Student: The target is a PaaI family thioesterase from Actinomycetes, and the site is a patch of strands and adjoining loops.

Target sequence: MTTTNPHRTARTLHTLVPAAHTLGIDVLSWTPAETRLRLAWARELCTAEGVLHGGVLMTLADTAGAACAYVGLPDGATTTTIESKTNFFRSVGHGDVVAFARPLHRGRNIIVVGTDLTDSADRPVAHVVQSQTVSTG

Starting antibody Fv: VH: EVQLLESGGGLVQPGGSLRLSCAASGFTFSSYRMHWVRQAPGKGLEWVSSISKDGSYTYYNYKVKGRFTISRDNSKNTLYLQMNSLRAEDTAVYYCARTHTRFGLIWGQGTMVTVSS VL: DIQMTQSPSSVSASVGDRVTITCRASQGIFDLLAWYQQKPGKAPKLLIYAASTLQSGVPSRFSGSGSGTDFTLTISSLQPEDFATYYCQQSLDIPLTFGQGTRLEIK

In silico complex, binder last:
Amino acid sequence: MTTTNPHRTARTLHTLVPAAHTLGIDVLSWTPAETRLRLAWARELCTAEGVLHGGVLMTLADTAGAACAYVGLPDGATTTTIESKTNFFRSVGHGDVVAFARPLHRGRNIIVVGTDLTDSADRPVAHVVQSQTVSTG
Amino acid sequence: EVQLLESGGGLVQPGGSLRLSCAASGFTFSSYRMHWVRQAPGKGLEWVSSISKDGSYTYYNYKVKGRFTISRDNSKNTLYLQMNSLRAEDTAVYYCARTHTRFGLIWGQGTMVTVSS
Amino acid sequence: DIQMTQSPSSVSASVGDRVTITCRASQGIFDLLAWYQQKPGKAPKLLIYAASTLQSGVPSRFSGSGSGTDFTLTISSLQPEDFATYYCQQSLDIPLTFGQGTRLEIK
């Protein structure tokens, strides 16, 4: 189920994750079932070869996975990432990257999120799996 | 409960045109790259065309480039394939397909196109 | 373009047999490989994605392995409903490309 909620905006994301503001990460959709974030190629985010730094891609994916896990939690609940693994398939030398995060498992104590990164031509860039613990206060 | 339902197939003479449609339901259509894949009778699977989720990039098999046009209408959850200048070798079942997790495909039921005098 | 080569082109086997089908990519595709089953007159059905992950509802007698260029689909004990044509497909790059297919027939 997808809902429109003013609290699921780029402003909210940037408040919760100031690094997302620094990198210019934008919100395309933000629901517990599907979360999509976008990052534009910029020279300042690249290696010397002019492709987006792997760590920048990892930050985009981590933000998308964490954002996906976060929504739908009860008030006062938080998550902490305990594991994240990235497989890189393709570099990005221009255009936008989209992170598409979806839960693989959403339990009481553990949420596992899979995130696919694609370039502006929708080609695979990376795949990330991350595990989050859930704490209630 | 992803559903892809192709329509618009039929019998057409060489040089003719057909427009295929694929009605999508059970998922957020605008979030997914879409494809057409065809299968000639008794033959294997052959990729025909792909279109990015917002429609800004299109890709074509060299055998159909210039004759076929893929498009989508995200407001109607519909994928299209305009096929012009049809040839006998275009005879096939045409499948609509959506990218699945880790880029496998989820397939529609197919629609038969027969190009024959 | 990434070429996908399946082997063998056909297999004749009996119920209960172990069957192995191979697929080779002309360049590395990581684990971005899917396997499909197709019965006559039907659409292809996704069996395995990411080289080794079973699609929901697929029996555990199906398994996939491999990464890079060499991939294998294994059916550990054939059942009557497994007689079909099997295709591999790479999804790293466009054009999407399929193996030629392997037809599995009852002996």
């Amino acid at each position: 189920m997808t809902t429109t909620n003013p609290h699921r905006t780029a402003r909210t994301l940037h408040t919760l994750v100031p690094a997302a503001h620094t990198l210019g990460i934008d919100v395309l959709s933000w629901t517990p079932a599907e979360t999509r974030l976008r990052l534009a190629w910029a020279r300042e985010l690249c290696t010397a070869e002019g492709v987006l730094h792997g760590g920048v891609l990892m930050t985009l994916a981590d933000t998308a996975g964490a954002a996906c896990a976060y929504v739908g939690l009860p008030d006062g609940a938080t998550t902490t990432t305990i594991e994240s693994k990235t497989n890189f398939f393709r570099s990005v030398g221009h255009g936008d990257v989209v992170a598409f995060a979806r839960p693989l498992h959403r339990g009481r104590n553990i949420i596992v999120v899979g995130t696919d990164l694609t370039d502006s031509a929708d080609r695979p860039v990376a795949h990330v799996v991350q595990s989050q613990t859930v704490s209630t206060g | 409960e992803v559903q892809l339902l192709e329509s618009g197939g039929g019998l057409v003479q060489p040089g003719g045109s057909l427009r295929l449609s694929c009605a999508a339901s059970g998922f957020t259509f605008s979030s997914y790259r879409m494809h057409w894949v065809r299968q000639a009778p008794g033959k294997g699977l052959e990729w025909v065309s792909s279109i990015s989720k917002d429609g800004s990039y299109t890709y074509y098999n060299y055998k159909v480039k210039g004759r076929f046009t893929i498009s989508r209408d995200n407001s109607k959850n519909t994928l299209y394939l305009q096929m012009n200048s049809l040839r006998a070798e275009d005879t096939a079942v045409y499948y609509c397909a959506r990218t699945h997790t880790r880029f496998g495909l989820i397939w529609g039921q197919g629609t038969m196109v027969t190009v024959s005098s | 373009d990434i070429q996908m080569t399946q082997s063998p082109s056909s297999v004749s086997a009996s119920v209960g047999d172990r069957v192995t089908i191979t697929c080779r990519a002309s360049q590395g595709i990581f684990d971005l490989l899917a396997w499909y089953q197709q019965k006559p007159g039907k659409a292809p059905k996704l069996l395995i994605y990411a080289a080794s992950t079973l699609q929901s509802g697929v029996p555990s007698r199906f398994s996939g392995s491999g990464s890079g260029t060499d991939f294998t689909l294994t059916i550990s004990s054939l059942q009557p409903e497994d007689f079909a044509t099997y295709y591999c497909q790479q999804s790293l790059d466009i054009p999407l490309t399929f193996g030629q297919g392997t037809r599995l027939e009852i002996k």

Tutor: Every structure and binding effect discussed here is computed, not measured. Numbering is sequential along each chain. H: and L: mark the antibody's heavy and light chains, and unprefixed residues are the target's.

Student: What does H:S31Q/H:S52Y, in CDR-H1 and CDR-H2, do?

Tutor: The mutant is predicted to bind far more weakly than the start. H:Ser31 rests against Arg36 and H:Ser52 grazes Asp122. Larger side chains may crowd these spots, but no reliable pose emerges to check that.

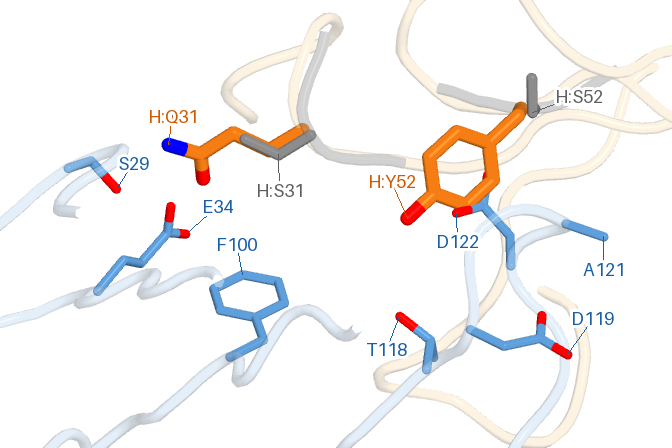
H:S31Q/H:S52Y laid onto the earlier pose near Glu34 and Asp122, with old side chains gray, new ones orange and target residues blue. These views use one predicted model apiece and draw its polar contacts as dashes; the discussion ignores those that don't recur across predictions.

Student: And L:L92Q, in CDR-L3?

Tutor: It scores far below the start. L:Leu92 hydrogen-bonds to Arg90 through its backbone, which glutamine could also do. With the mutant's placement uncertain, the contacts leave this unexplained.

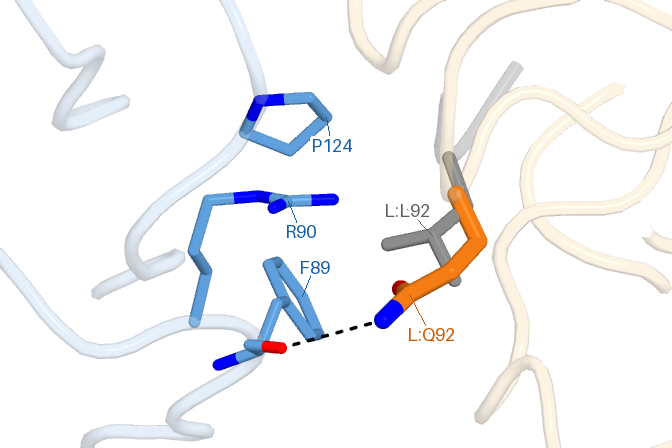
L:L92Q beside Phe89, Arg90 and Pro124.

Student: What about H:S52T/H:T101H, which reaches into CDR-H3?

Tutor: It is predicted to destabilize the complex greatly. H:Thr101 hydrogen-bonds to the target's Arg102, and histidine may not fit there, though threonine near Asp122 could also be responsible. The mutant has no dependable pose.

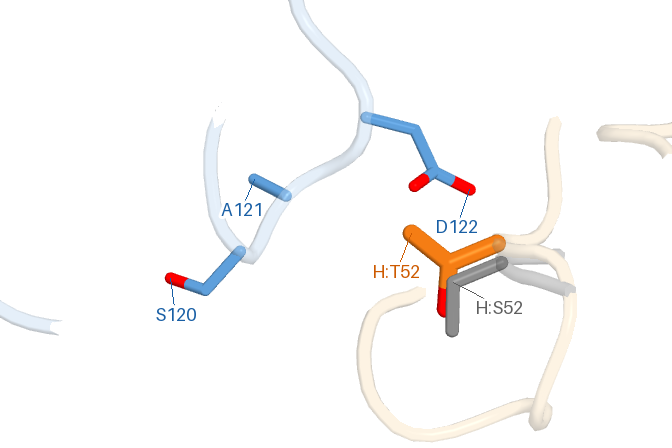
H:S52T near Ser120, Ala121 and Asp122.

Student: How does H:Y59E/L:L92D fare?

Tutor: It is expected to reduce affinity sharply. H:Tyr59, in CDR-H2, skims Ala121, while L:Leu92 bonds to Arg90. Two new carboxylates may be costly to bury, but their contacts cannot be modelled reliably.

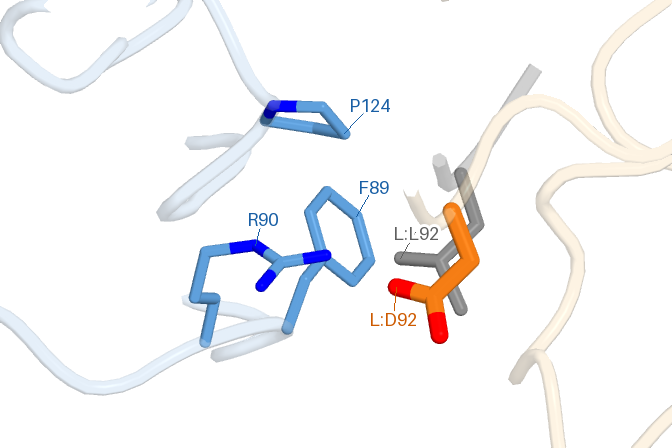
L:L92D beside Phe89 and Arg90.

Student: And H:R33N alone, in CDR-H1?

Tutor: That scores below the start, which remains the running best. H:Arg33 lies against Asp122 and hydrogen-bonds to its backbone. Asparagine may not reproduce that contact here, although its placement is uncertain.

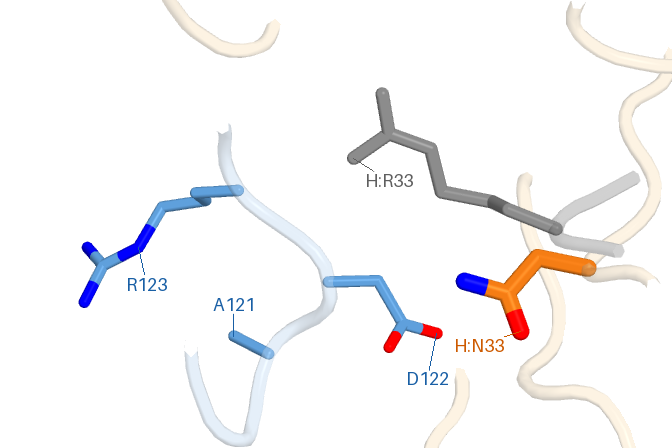
H:R33N laid onto the earlier pose near Asp122.

Student: What happens with H:T101I/H:R102S, both in CDR-H3?

Tutor: It is predicted to bind far more tightly and becomes the running best. H:Ile101 packs against the target's Arg102, replacing threonine's hydrogen bond. H:Ser102 gives up arginine's contacts with His127 and bonds through its backbone to Asp116. Elsewhere, H:Tyr32 and H:Tyr59 gain hydrogen bonds to Glu34 and the Ala121 backbone. Removing a positive charge near a target arginine may help, but neither edit is isolated.

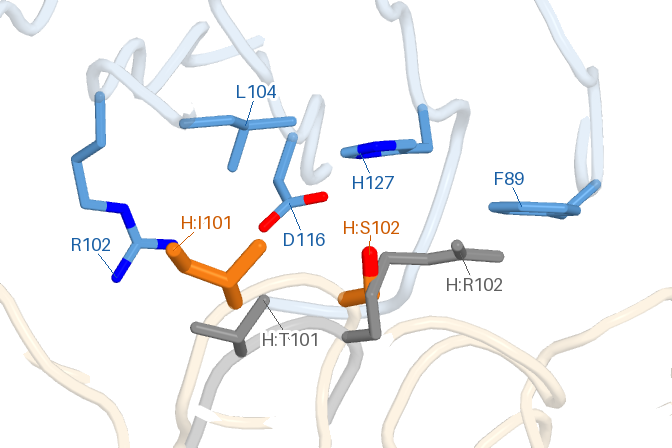
H:T101I/H:R102S near the target's Arg102, Asp116 and His127.

Student: From there, what does H:S31W/H:I101D do?

Tutor: It is predicted to be severely damaging. H:Ser31 now hydrogen-bonds to Arg36, and H:Ile101 leans on Arg102. Tryptophan may be too bulky and aspartate too polar, though no trustworthy pose shows either.

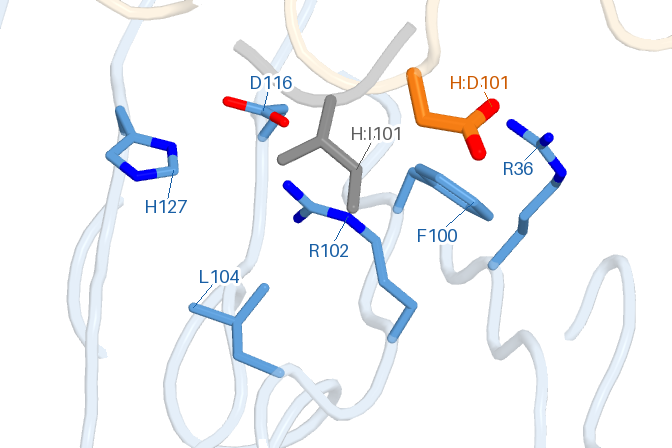
H:I101D near Phe100, Arg102 and Asp116.

Student: And H:F103L/L:F30Y, in CDR-H3 and CDR-L1?

Tutor: The pair scores far below the running best. H:Phe103 covers Asp116, Thr118 and Pro124, and L:Phe30 meets Phe89. Losing one ring or adding a hydroxyl to the other could disturb this packing, but the new contacts are unresolved.

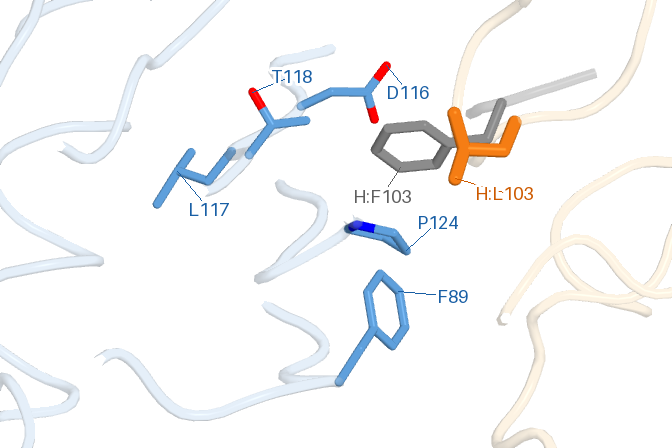
H:F103L beside Asp116, Thr118 and Pro124.

Student: What about H:R33G/H:K53Y?

Tutor: This is expected to enhance affinity, and both edits carry forward. H:Gly33 loses arginine's bond to the Asp122 backbone. In CDR-H2, H:Tyr53 abandons lysine's salt bridge and backbone bond to Asp122 and settles against Arg36. H:Ser31 loses its Arg36 hydrogen bond but meets Phe100. The new packing may outweigh the polar losses.

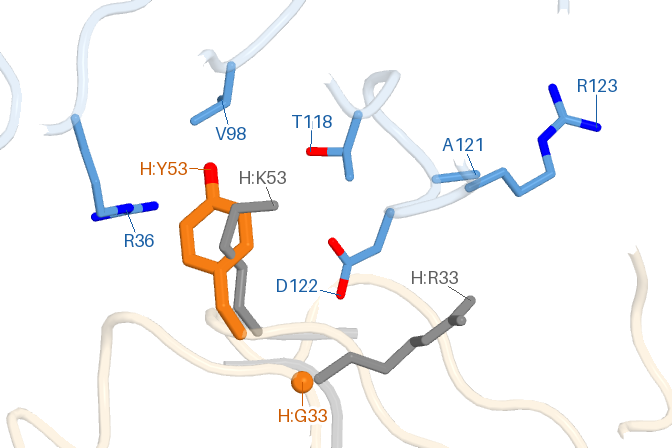
H:R33G/H:K53Y near Arg36, Val98 and Asp122.

Student: How does H:F103H compare?

Tutor: It is predicted to bind more weakly. The pose shifts, and histidine keeps Pro124 but loses Asp116 and Thr118. Hydrogen bonds gained elsewhere apparently cannot replace phenylalanine's broad, nonpolar ring.

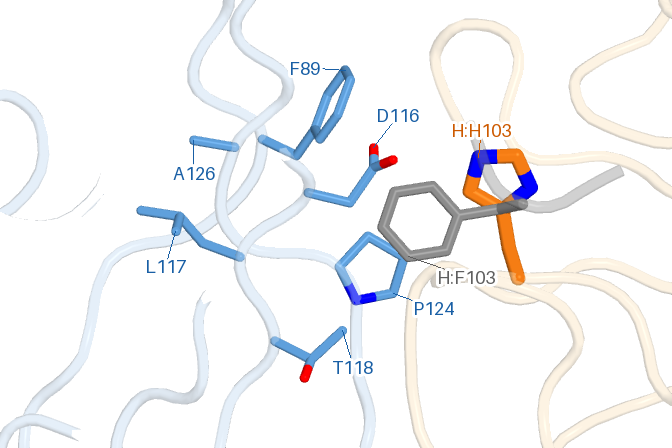
H:F103H near Asp116, Thr118 and Pro124.

Student: And H:G33H?

Tutor: It is predicted to stabilize the complex and becomes the running best. Where glycine only brushes Asp122, histidine packs against Ser120 and Asp122 and hydrogen-bonds to the Asp119 backbone. The pose shifts, bringing CDR-H1 onto Leu28 and Ser29 and away from Phe100. A compact, polar ring seems to suit this target loop by both filling space and bonding.

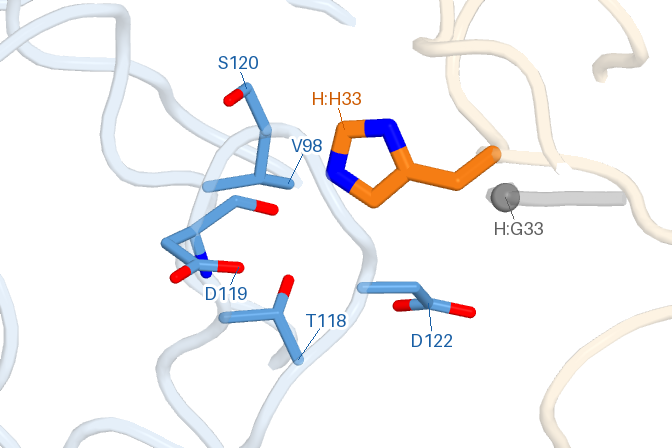
H:G33H near Asp119, Ser120 and Asp122, with the old binder laid onto the new pose.

Student: What does H:H33L/L:I94T do?

Tutor: Predicted binding is much weaker. H:Leu33 touches Ala121 and Asp122, but its side chain cannot bond to Asp119, and nearby H:His35 loses Asp122. In CDR-L3, L:Thr94 only grazes Arg123, which isoleucine packs against. Either edit could contribute.

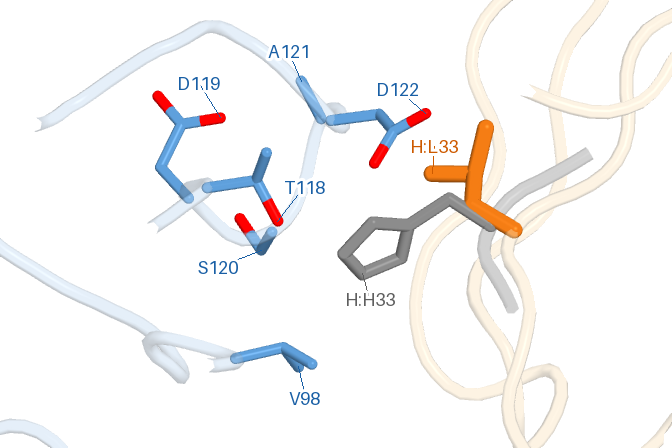
H:H33L beside Asp119, Ala121 and Asp122.

Student: And H:H33N/H:F103L?

Tutor: That mutant scores far below the running best. H:Asn33 bonds to Asp122 but loses Asp119 and Ser120. H:Leu103 keeps Thr118 and Pro124, exchanging Asp116 for Asp122 and Arg123. The replacement contacts seem poorer, though the two effects cannot be separated.

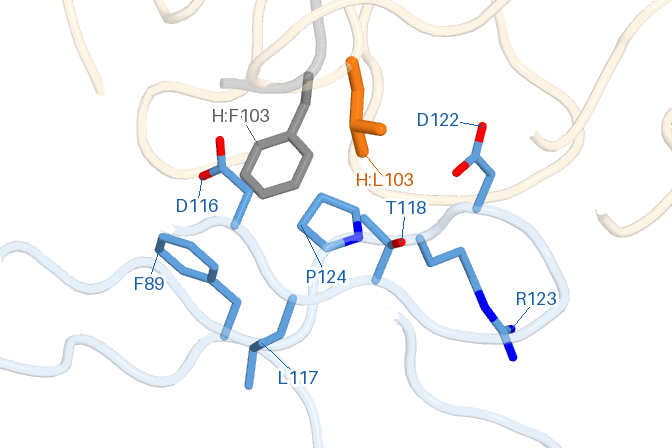
H:F103L among Thr118, Asp122, Arg123 and Pro124.

Student: What about H:Y53K/H:S102R, which restores two starting residues?

Tutor: It is expected to reduce affinity greatly. In the running best, H:Tyr53 lies against Leu28, Asp96 and Val98 and hydrogen-bonds to Asp96, whereas lysine finds no lasting partner. H:Arg102 touches His127 but lacks serine's backbone bond to Asp116, and CDR-H1 loses contacts too. Long cations may suit this arginine-bearing surface poorly.

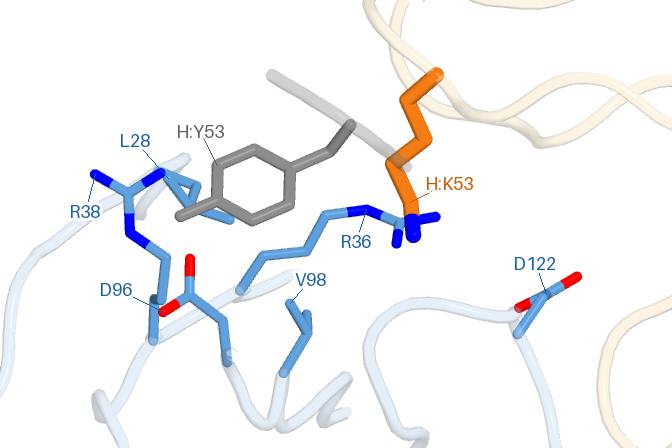
H:Y53K near Leu28, Arg36, Asp96 and Val98.

Student: And H:S52D/H:I101W?

Tutor: It is predicted to be damaging. H:Asp52 touches Ser120 as serine does, and H:Trp101 keeps Arg102 while adding Phe100, but H:His33 loses its contact with Ser120. The extra bulk or charge may unsettle the neighbouring fit.

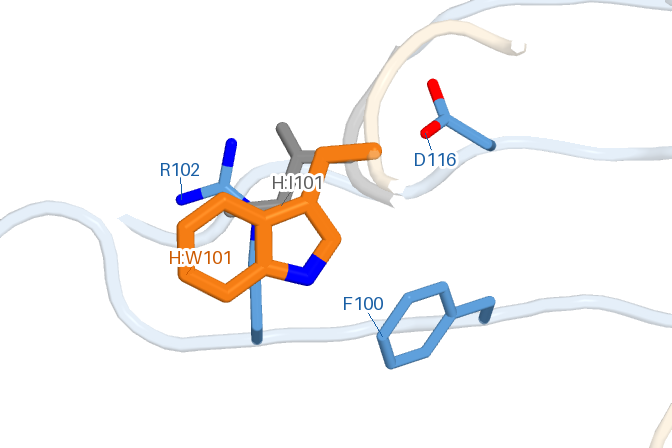
H:I101W beside Phe100, Arg102 and Asp116.

Student: Which design is best overall?

Tutor: The one carrying H:R33H/H:K53Y/H:T101I/H:R102S. It is predicted to bind far more tightly than the start, with a confidently modelled interface.

Its sequence: VH: EVQLLESGGGLVQPGGSLRLSCAASGFTFSSYHMHWVRQAPGKGLEWVSSISYDGSYTYYNYKVKGRFTISRDNSKNTLYLQMNSLRAEDTAVYYCARTHISFGLIWGQGTMVTVSS VL: DIQMTQSPSSVSASVGDRVTITCRASQGIFDLLAWYQQKPGKAPKLLIYAASTLQSGVPSRFSGSGSGTDFTLTISSLQPEDFATYYCQQSLDIPLTFGQGTRLEIK

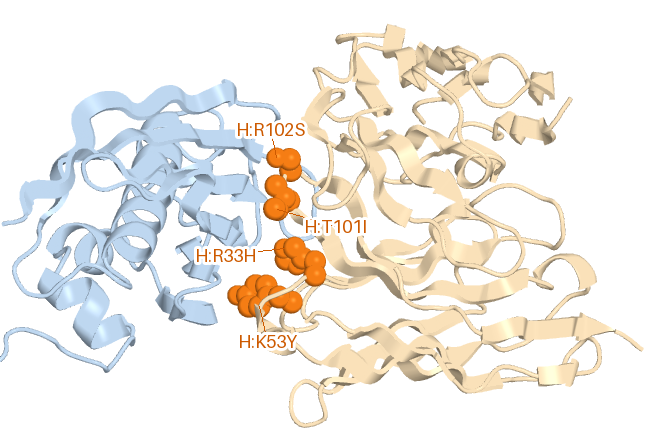
The final complex, with the target pale blue, the binder pale orange and side chains that differ from the start as orange spheres.

Student: So what does this target want from a binder?

Tutor: The predictions favor a hydrogen-bonding ring, H:His33, at the loop from Asp119 to Asp122, with H:His35 and H:Thr99 also bonding to Asp122. Across the strands, they favor aromatic H:Tyr53 on Leu28, Asp96 and Val98, hydrophobic H:Ile101 on Arg102, small H:Ser102 by Asp116, and H:Phe103 over Thr118 and Pro124. Among these, only H:His33 and H:Phe103 have support from single edits.

In the light chain, they favor keeping L:Phe30 on Phe89, L:Leu92 by Arg90, L:Ile94 on Arg123, and acidic L:Asp93 pairing with both arginines. They disfavor polar replacements for L:Leu92 and smaller ones for H:Phe103. On paired evidence alone, they also argue against enlarging H:Ser31 or H:Ser52, and against long cations in place of H:Tyr53 and H:Ser102.